The target is an H-NS histone family protein from Pseudomonadota, possibly a single domain of it.

Target sequence: MNLTQLLDEISKLDNATFVELTNQLSAQRQKRAQEIQAAAEQQIAVLTGGEAKAKGKRRPAAAKYVHPQSGQTWTGQGRQPKWFSEYLEKGGNEEDLKIK

Starting antibody Fv, numbered sequentially along each chain: VH: DVQLQESGPSLVKPSQTLSLTCSVTGDSITRSIWSWIRKFPGNRLEYMGYVFTSDLTSYNPSLKSRISITRDTSKNQYYLDLNSVTTEDTATYYCANVFGTYWGQGTLVTVSA VL: DIVLTQSPATLSVTPGNSVSLSCRASQSVDSFLHWYQQKSHESPRLLIKYASTLVSGIPSRFRGRGRGTRFRLSINSVETEDFGMYFCQQTMDNPRTFGGGTKLEIK

Modelled complex:
Amino acid sequence: MNLTQLLDEISKLDNATFVELTNQLSAQRQKRAQEIQAAAEQQIAVLTGGEAKAKGKRRPAAAKYVHPQSGQTWTGQGRQPKWFSEYLEKGGNEEDLKIK
Amino acid sequence: DVQLQESGPSLVKPSQTLSLTCSVTGDSITRSIWSWIRKFPGNRLEYMGYVFTSDLTSYNPSLKSRISITRDTSKNQYYLDLNSVTTEDTATYYCANVFGTYWGQGTLVTVSA
Amino acid sequence: DIVLTQSPATLSVTPGNSVSLSCRASQSVDSFLHWYQQKSHESPRLLIKYASTLVSGIPSRFRGRGRGTRFRLSINSVETEDFGMYFCQQTMDNPRTFGGGTKLEIK
């Protein structure tokens, strides 16, 4: 079946069935968008050391990062400190800041 | 008004092919997409698949090697063929449009030796 | 396959009272969740499409809500003709799947 034959068969559908077809195409579009979003969120979590995994905790997290000059620390959870953001903006690697 | 009616045998032996017909009246089958659904003992519903044209069908993956859904526009009918049945295929079989607004009354098919 | 879990399995109610039936999906189905009623010896009847859209001809005491993985069907002031089975169905993924059903019965 070629595209012209397919469009001809679609044109024969009653209005309710045509609407259902368009809704199922919308479902496929939404499914693809959700998969793209999930993949992007996974990539962001890798780049930020997993801090997007919230909160939940009910347990205080140990410090993961330290500023090499000031000694300030950050657990990797919650909003990034300015010193951490500035380091990354200058092209630094977050591995450089991890407590070893 | 669109009406659907299932027909076919009520008893099928294991290993045979279950073949059912859905007769559609009140409109042409080319105006919709048509499906088969079955209800097992214990009230479990399973969507079996649908047919739009001979080249455009969708089947439940659990049935894909055994199922065929076809239509005949000249008779205004569509069909279910389920190969190699077992007692686990005993169910009430329904024809319906893909939207679920028109249903046949259902036909009980028993698979027994 | 997307599994739809309906609860409770059986719900006993006195006519005039209101009820809420639950359907939970094993993964997001967005709004592609539909509700059917099936009375004894009858074919399924579509009540609600796309989570919340009341089908033409269905009484307004039926109301659907939810998105993603959690859905509810509400029946305000249950009437005697409402007793029977209620199924949710998802149409986001192949295969299309149904929930196990909730039996609504007279108390």

The structures and binding effects described here, however plausible, are computed and have not been measured.

The first design combines VH R31K, VL D30E and VL M92E, and is predicted to associate less readily than the parent sequence, here the starting Fv. In the parent, VH R31 (CDR-H1) shares a backbone hydrogen bond with target D14, VL D30 (CDR-L1) hydrogen-bonds to target Q30, and VL M92 (CDR-L3) rests against target K31. The variant has no reliable pose, so these conservative or charge-complementary changes cannot be judged individually.

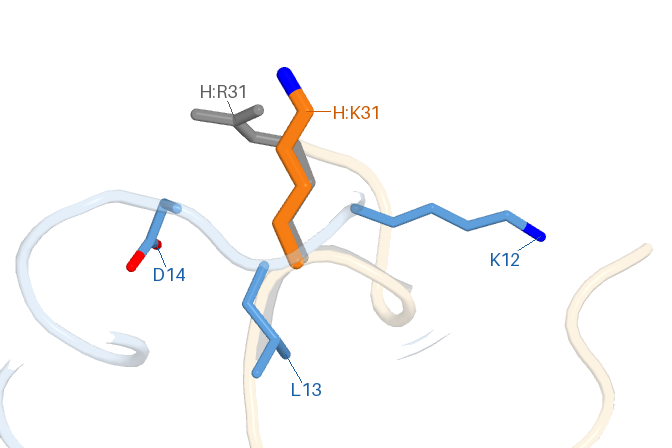
VH R31K overlaid on the parent pose near target K12, L13 and D14, with the old side chain gray, the new one orange and target residues blue. Only one of the repeated predictions is pictured each time, with dashes for its possible hydrogen bonds; the text counts only contacts that most of the models share.

Once VH I33P, F52T and D55H are introduced, the Fv becomes a much weaker predicted binder. Parent I33 lies against target T17, F52 (CDR-H2) covers target E9, I10 and L13, and D55 hydrogen-bonds to the backbone of target M1. The new contacts are uncertain, but threonine would cover much less of that largely hydrophobic patch, and proline may distort CDR-H1.

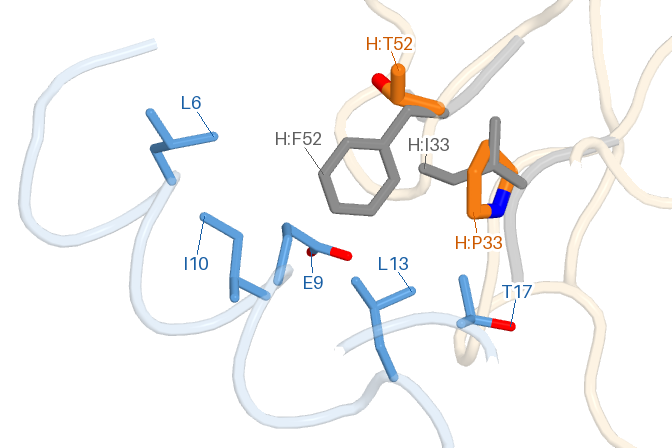
VH F52T and I33P overlaid on the parent pose, with target L6, E9, I10, L13 and T17.

If VH T30M, VH D55G and VL Y50S are made, binding is likely to be far poorer. Parent VH T30 only grazes the target and VH D55 meets its N-terminus, while VL Y50 (CDR-L2) hydrogen-bonds to target E20 and N23. No dependable pose emerges. Serine keeps a hydroxyl but lacks tyrosine's reach and ring, a plausible contributor to the loss.

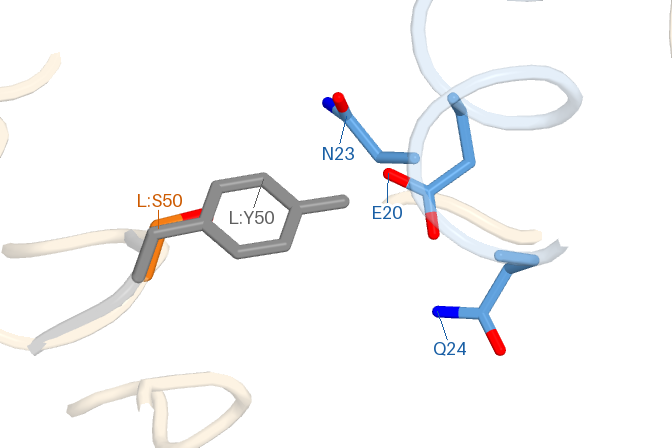
VL Y50S overlaid on the parent pose, with target E20, N23 and Q24.

With VH T30S, VH D55N and VL D93R, predicted binding comes out weaker than for the parent. The VH substitutions are mild, at a marginal contact and beside target M1. VL D93R replaces the salt-bridge partner of target K31 with a positive charge. Repulsion is a reasonable suspicion, though the model cannot place this variant with confidence.

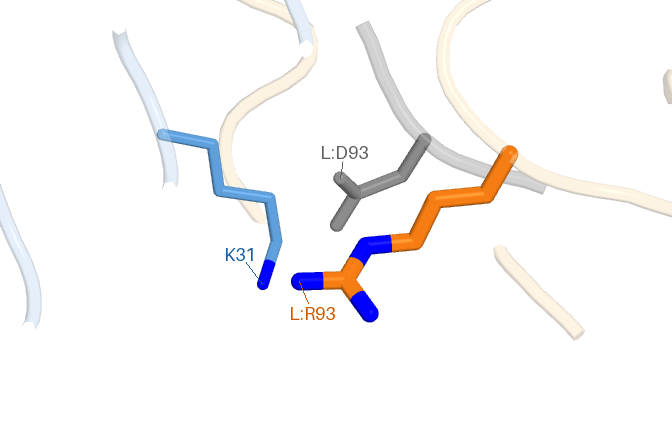
VL D93R beside target K31.

The design carrying VH T53V alone is likely on par with the parent. Threonine and valine have nearly the same shape, and both sit against target M1 and E9, so the hydroxyl appears dispensable at this CDR-H2 position. The parent sequence stays unchanged.

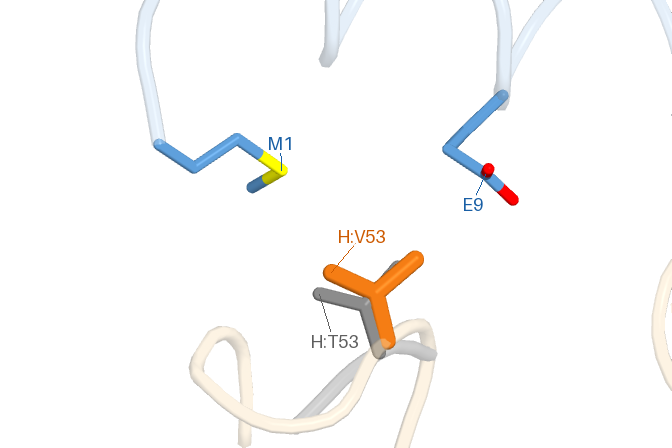
VH T53V with target M1 and E9.

The VH F52W, VL M92L and VL D93W variant is predicted to associate about as readily as the parent. VH W52 keeps the phenylalanine's contacts and extends to target L6. VL L92, however, leaves target K31 and only brushes target A27, while VL W93 trades the K31 salt bridge for a glancing contact. Hydrogen bonds from VH D55 to target M1 and from VL T91 to target Q24 also disappear. Gains and losses may cancel, and nothing is carried forward.

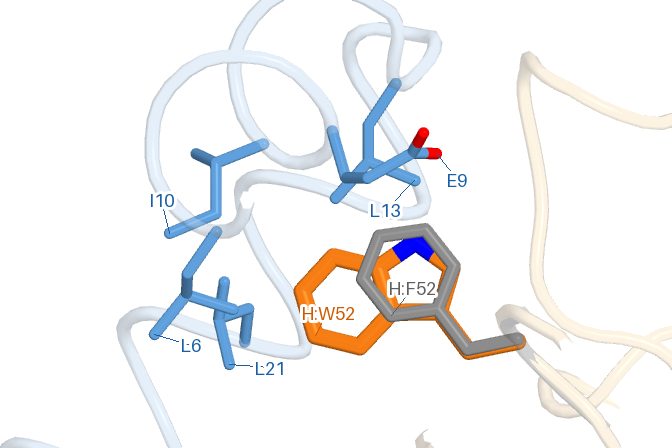
VH F52W with target L6, E9, I10, L13 and L21, the parent overlaid on the new pose.

Once VH F52Y, VL F32W and VL R96H are introduced, the modelled binding weakens. Parent VH F52 covers the patch around target I10, VL F32 lies against target N23 and A27, and VL R96 (CDR-L3) forms a salt bridge with target E20. The pose is unresolved, but histidine, shorter and mostly neutral, would struggle to keep that bridge. The larger rings may also matter.

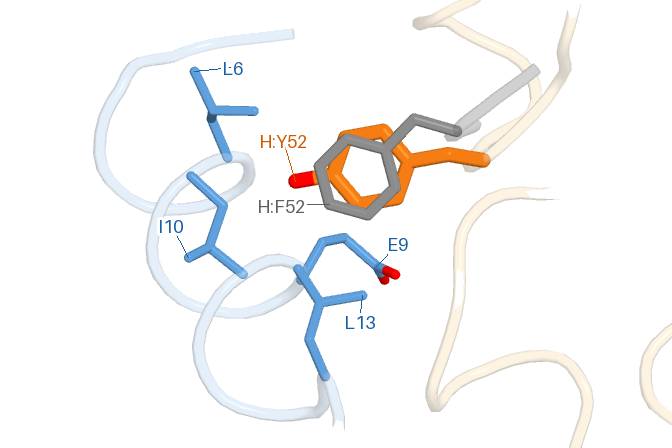
VH F52Y with target L6, E9, I10 and L13.

If VH T53L, VH V98Y and VL D30Q are made, binding is likely to be poorer. All enlarge the side chain: VH T53 sits against target M1 and E9, VH V98 (CDR-H3) just reaches target E20, and VL D30 hydrogen-bonds to target Q30. Crowding is possible, but without a trustworthy pose it remains a guess.

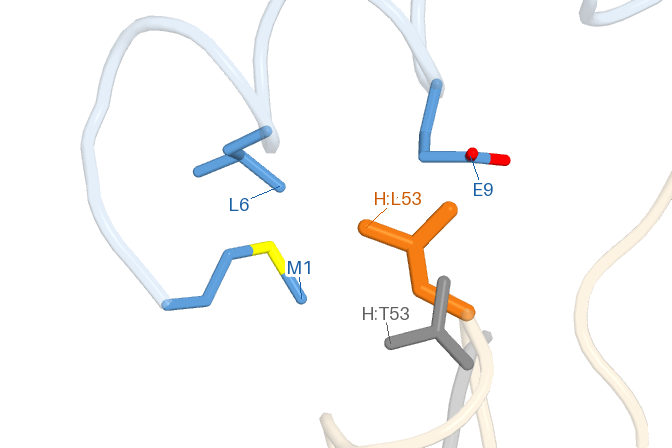
VH T53L with target M1, L6 and E9.

With VH S58F, VH F99E and VL M92F, predicted binding comes out stronger, and this design becomes the parent sequence. VL F92 spreads across target A27, Q30, K31 and Q34, where methionine met only K31, suggesting that a flat ring suits this helix face. VH E99 (CDR-H3) keeps the contact with target E20 and adds hydrogen bonds to target T17, although its charge sits near target D14. VH position 58 has no consistent contact before or after. Elsewhere, VL D30 settles against target Q30 and VL T91 loses its side-chain hydrogen bond to target Q24. No single substitution can take the credit.

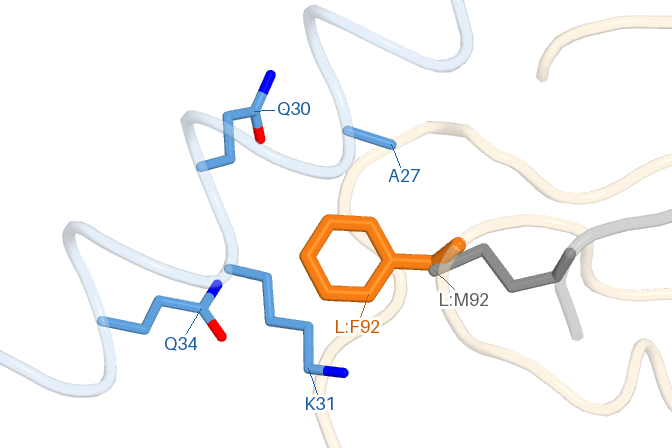
VL M92F with target A27, Q30, K31 and Q34.

The design with VH I33L, VL D30Q and VL T91H is likely a looser binder than the new parent. VL H91 adds hydrogen bonds to target E20 and Q24, and VL Q30 keeps the bond to target Q30 while touching A27. Yet VH L33 only skims target T17, which isoleucine met firmly. VH E99 also loses contact with target E20, and VL F92 with target Q30 and Q34. The added hydrogen bonds apparently do not repay the lost packing.

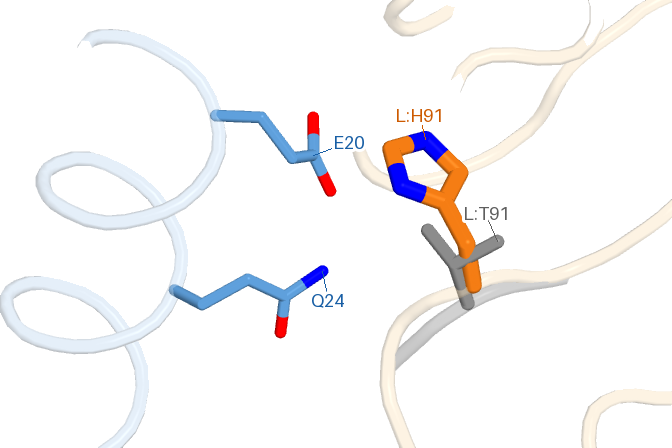
VL T91H with target E20 and Q24, the parent overlaid on the new pose.

The VH R31N, VH F52D and VL F32Y variant is predicted to associate far less readily than the parent. VH R31 had rested against target D14, and VL F32 against target N23, S26 and A27. No reliable pose is found. VH F52D is the most suspect change on chemical grounds, since it puts a small acid beside target E9 and strips the cover from I10 and L13.

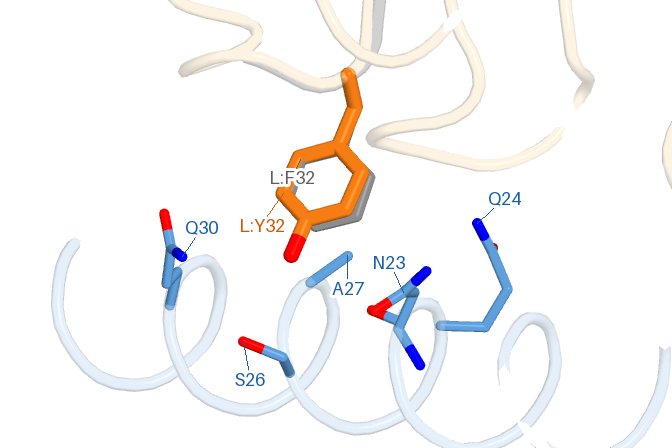
VL F32Y overlaid on the parent pose, with target N23, Q24, S26, A27 and Q30.

Once VH T30S, VH S32Y and VL D93A are introduced, the Fv becomes a much weaker predicted binder. VH T30 is peripheral, but VH S32 hydrogen-bonds to target T17, and tyrosine may not fit in its place. Alanine at VL 93 gives up the salt bridge to target K31 and offers little surface in return. Both readings are tentative, as the pose is uncertain.

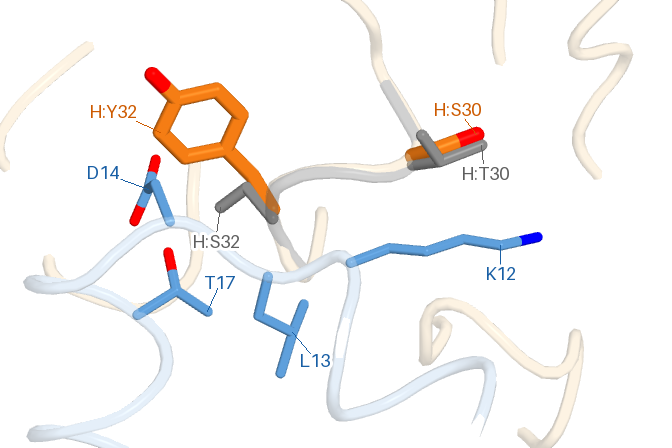
VH S32Y and T30S overlaid on the parent pose, with target K12, L13, D14 and T17.

If VH E99V alone is made, binding is likely to be better, and this design becomes the parent sequence. Valine gives up the hydrogen bonds to target T17 and nestles against target A16 and E20. Removing a negative charge from the neighborhood of target D14 and E20 plausibly outweighs those bonds. Farther away, VL F92 gains a backbone hydrogen bond to target K31 but leaves Q34, and VL D93 packs less closely against K31.

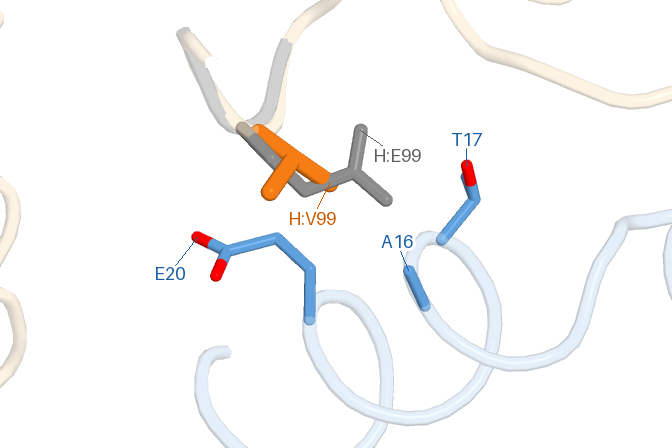
VH E99V with target A16, T17 and E20, the parent overlaid on the new pose.

With VH L56F, VH V99L and VL D30S, predicted binding comes out about equal to the parent's, which is retained. VH L99 touches the same target A16 and E20 as valine. VL S30 hydrogen-bonds to target Q30, which the aspartate now only rests against. The pose shifts, VH F56 (CDR-H2) meets target L6 instead of M1, and VH T53 loses M1 too, so contacts seem to be exchanged without net gain.

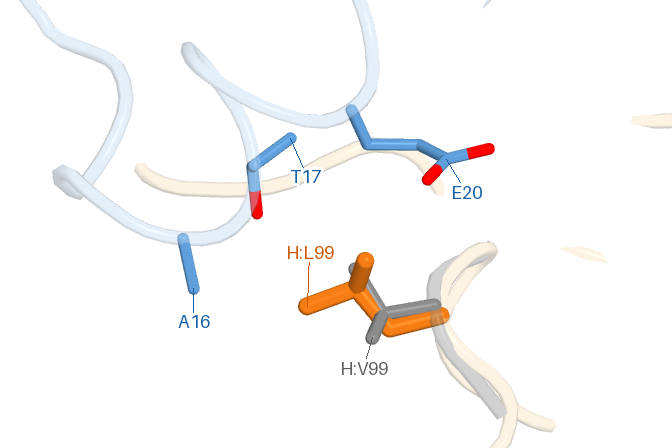
VH V99L with target A16, T17 and E20, the parent overlaid on the new pose.

The design with VL D30S, F32Y and D93F is likely a tighter binder, and it becomes the parent sequence. The pose shifts, and VL S30 hydrogen-bonds to target Q30. VL Y32 keeps the ring contacts with target N23 and A27 and adds hydrogen bonds to their backbone. VL F93 lies against target K31 in place of the salt bridge, presumably using the lysine's hydrocarbon stem. The gain belongs to the set, though it suggests that F32Y was not the main problem when combined with VH R31N and F52D.

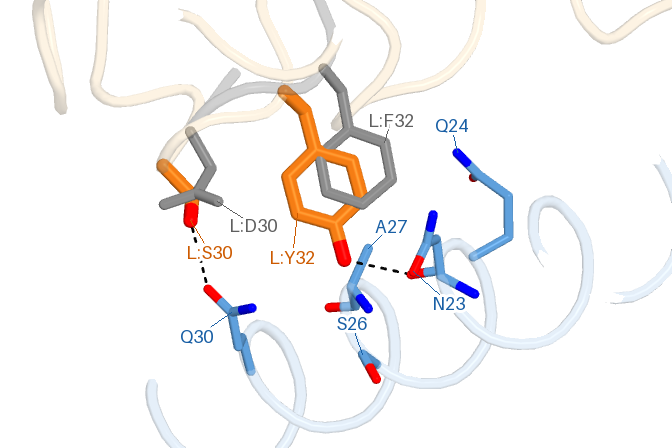
VL F32Y and D30S with target N23, Q24, S26, A27 and Q30.

The VH D55L, VL Y32H and VL R96E variant is predicted to associate far less readily than the parent and is not kept. VH L55 touches target M1 just as aspartate does. VL H32 loses the backbone hydrogen bonds and only grazes target N23, Q24 and A27. VL E96 loses the salt bridge to target E20 and finds no stable partner, as expected of an acid facing an acid. The contacts point to the VL substitutions without separating them.

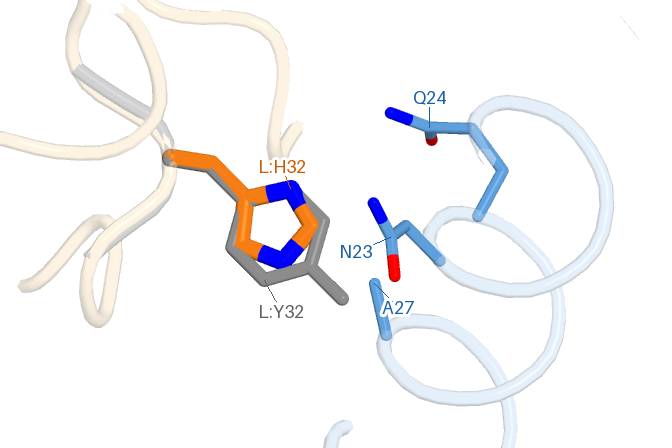
VL Y32H with target N23, Q24 and A27, the parent overlaid on the new pose.

The best design overall carries VH S58F and F99V with VL D30S, F32Y, M92F and D93F. It is predicted to bind far better than the starting Fv, with a confidently modelled interface.

Final sequence: VH: DVQLQESGPSLVKPSQTLSLTCSVTGDSITRSIWSWIRKFPGNRLEYMGYVFTSDLTFYNPSLKSRISITRDTSKNQYYLDLNSVTTEDTATYYCANVVGTYWGQGTLVTVSA VL: DIVLTQSPATLSVTPGNSVSLSCRASQSVSSYLHWYQQKSHESPRLLIKYASTLVSGIPSRFRGRGRGTRFRLSINSVETEDFGMYFCQQTFFNPRTFGGGTKLEIK

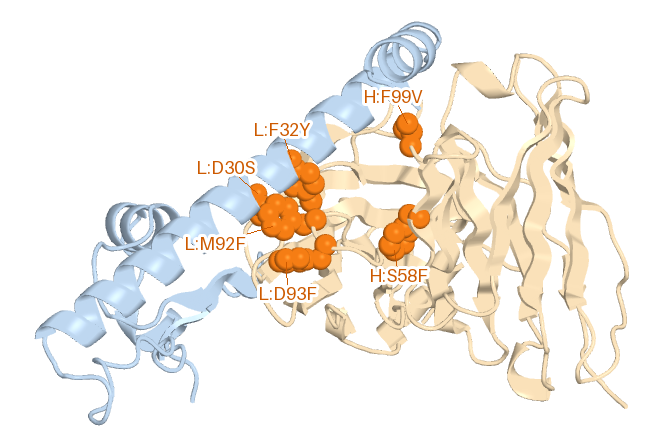
The whole final complex, with the target pale blue, the binder pale orange and side chains that differ from the start shown as orange spheres.

Against this target, the predictions favor an aromatic ring at VH 52 over target E9, I10 and L13, with a compact threonine or valine at VH 53 and framework VH R71 pairing with E9. Around target D14 and T17, they favor keeping the backbone bond of VH R31, the small hydrogen-bonding VH S32 and the branched VH I33. Valine at VH 99, beside target A16, is preferred to glutamate, the clearest single-substitution result.

Farther along the helix, the favored arrangement has VL R96 and Y50 engaging target E20, VL Y32 bonding to the backbone at N23 and A27, and VL S30 bonding to Q30. Phenylalanines at VL 92 and 93 cover the stretch from target A27 to K31, where a salt bridge proves optional in the models.

The predictions argue against acids near target E9, D14 or E20, small replacements for the contacting aromatics, bulk at VH 32, and hydrogen bonds bought at the cost of packing. Most of these cautions come from combined substitutions, many without a reliable pose, so they are less certain for any one position.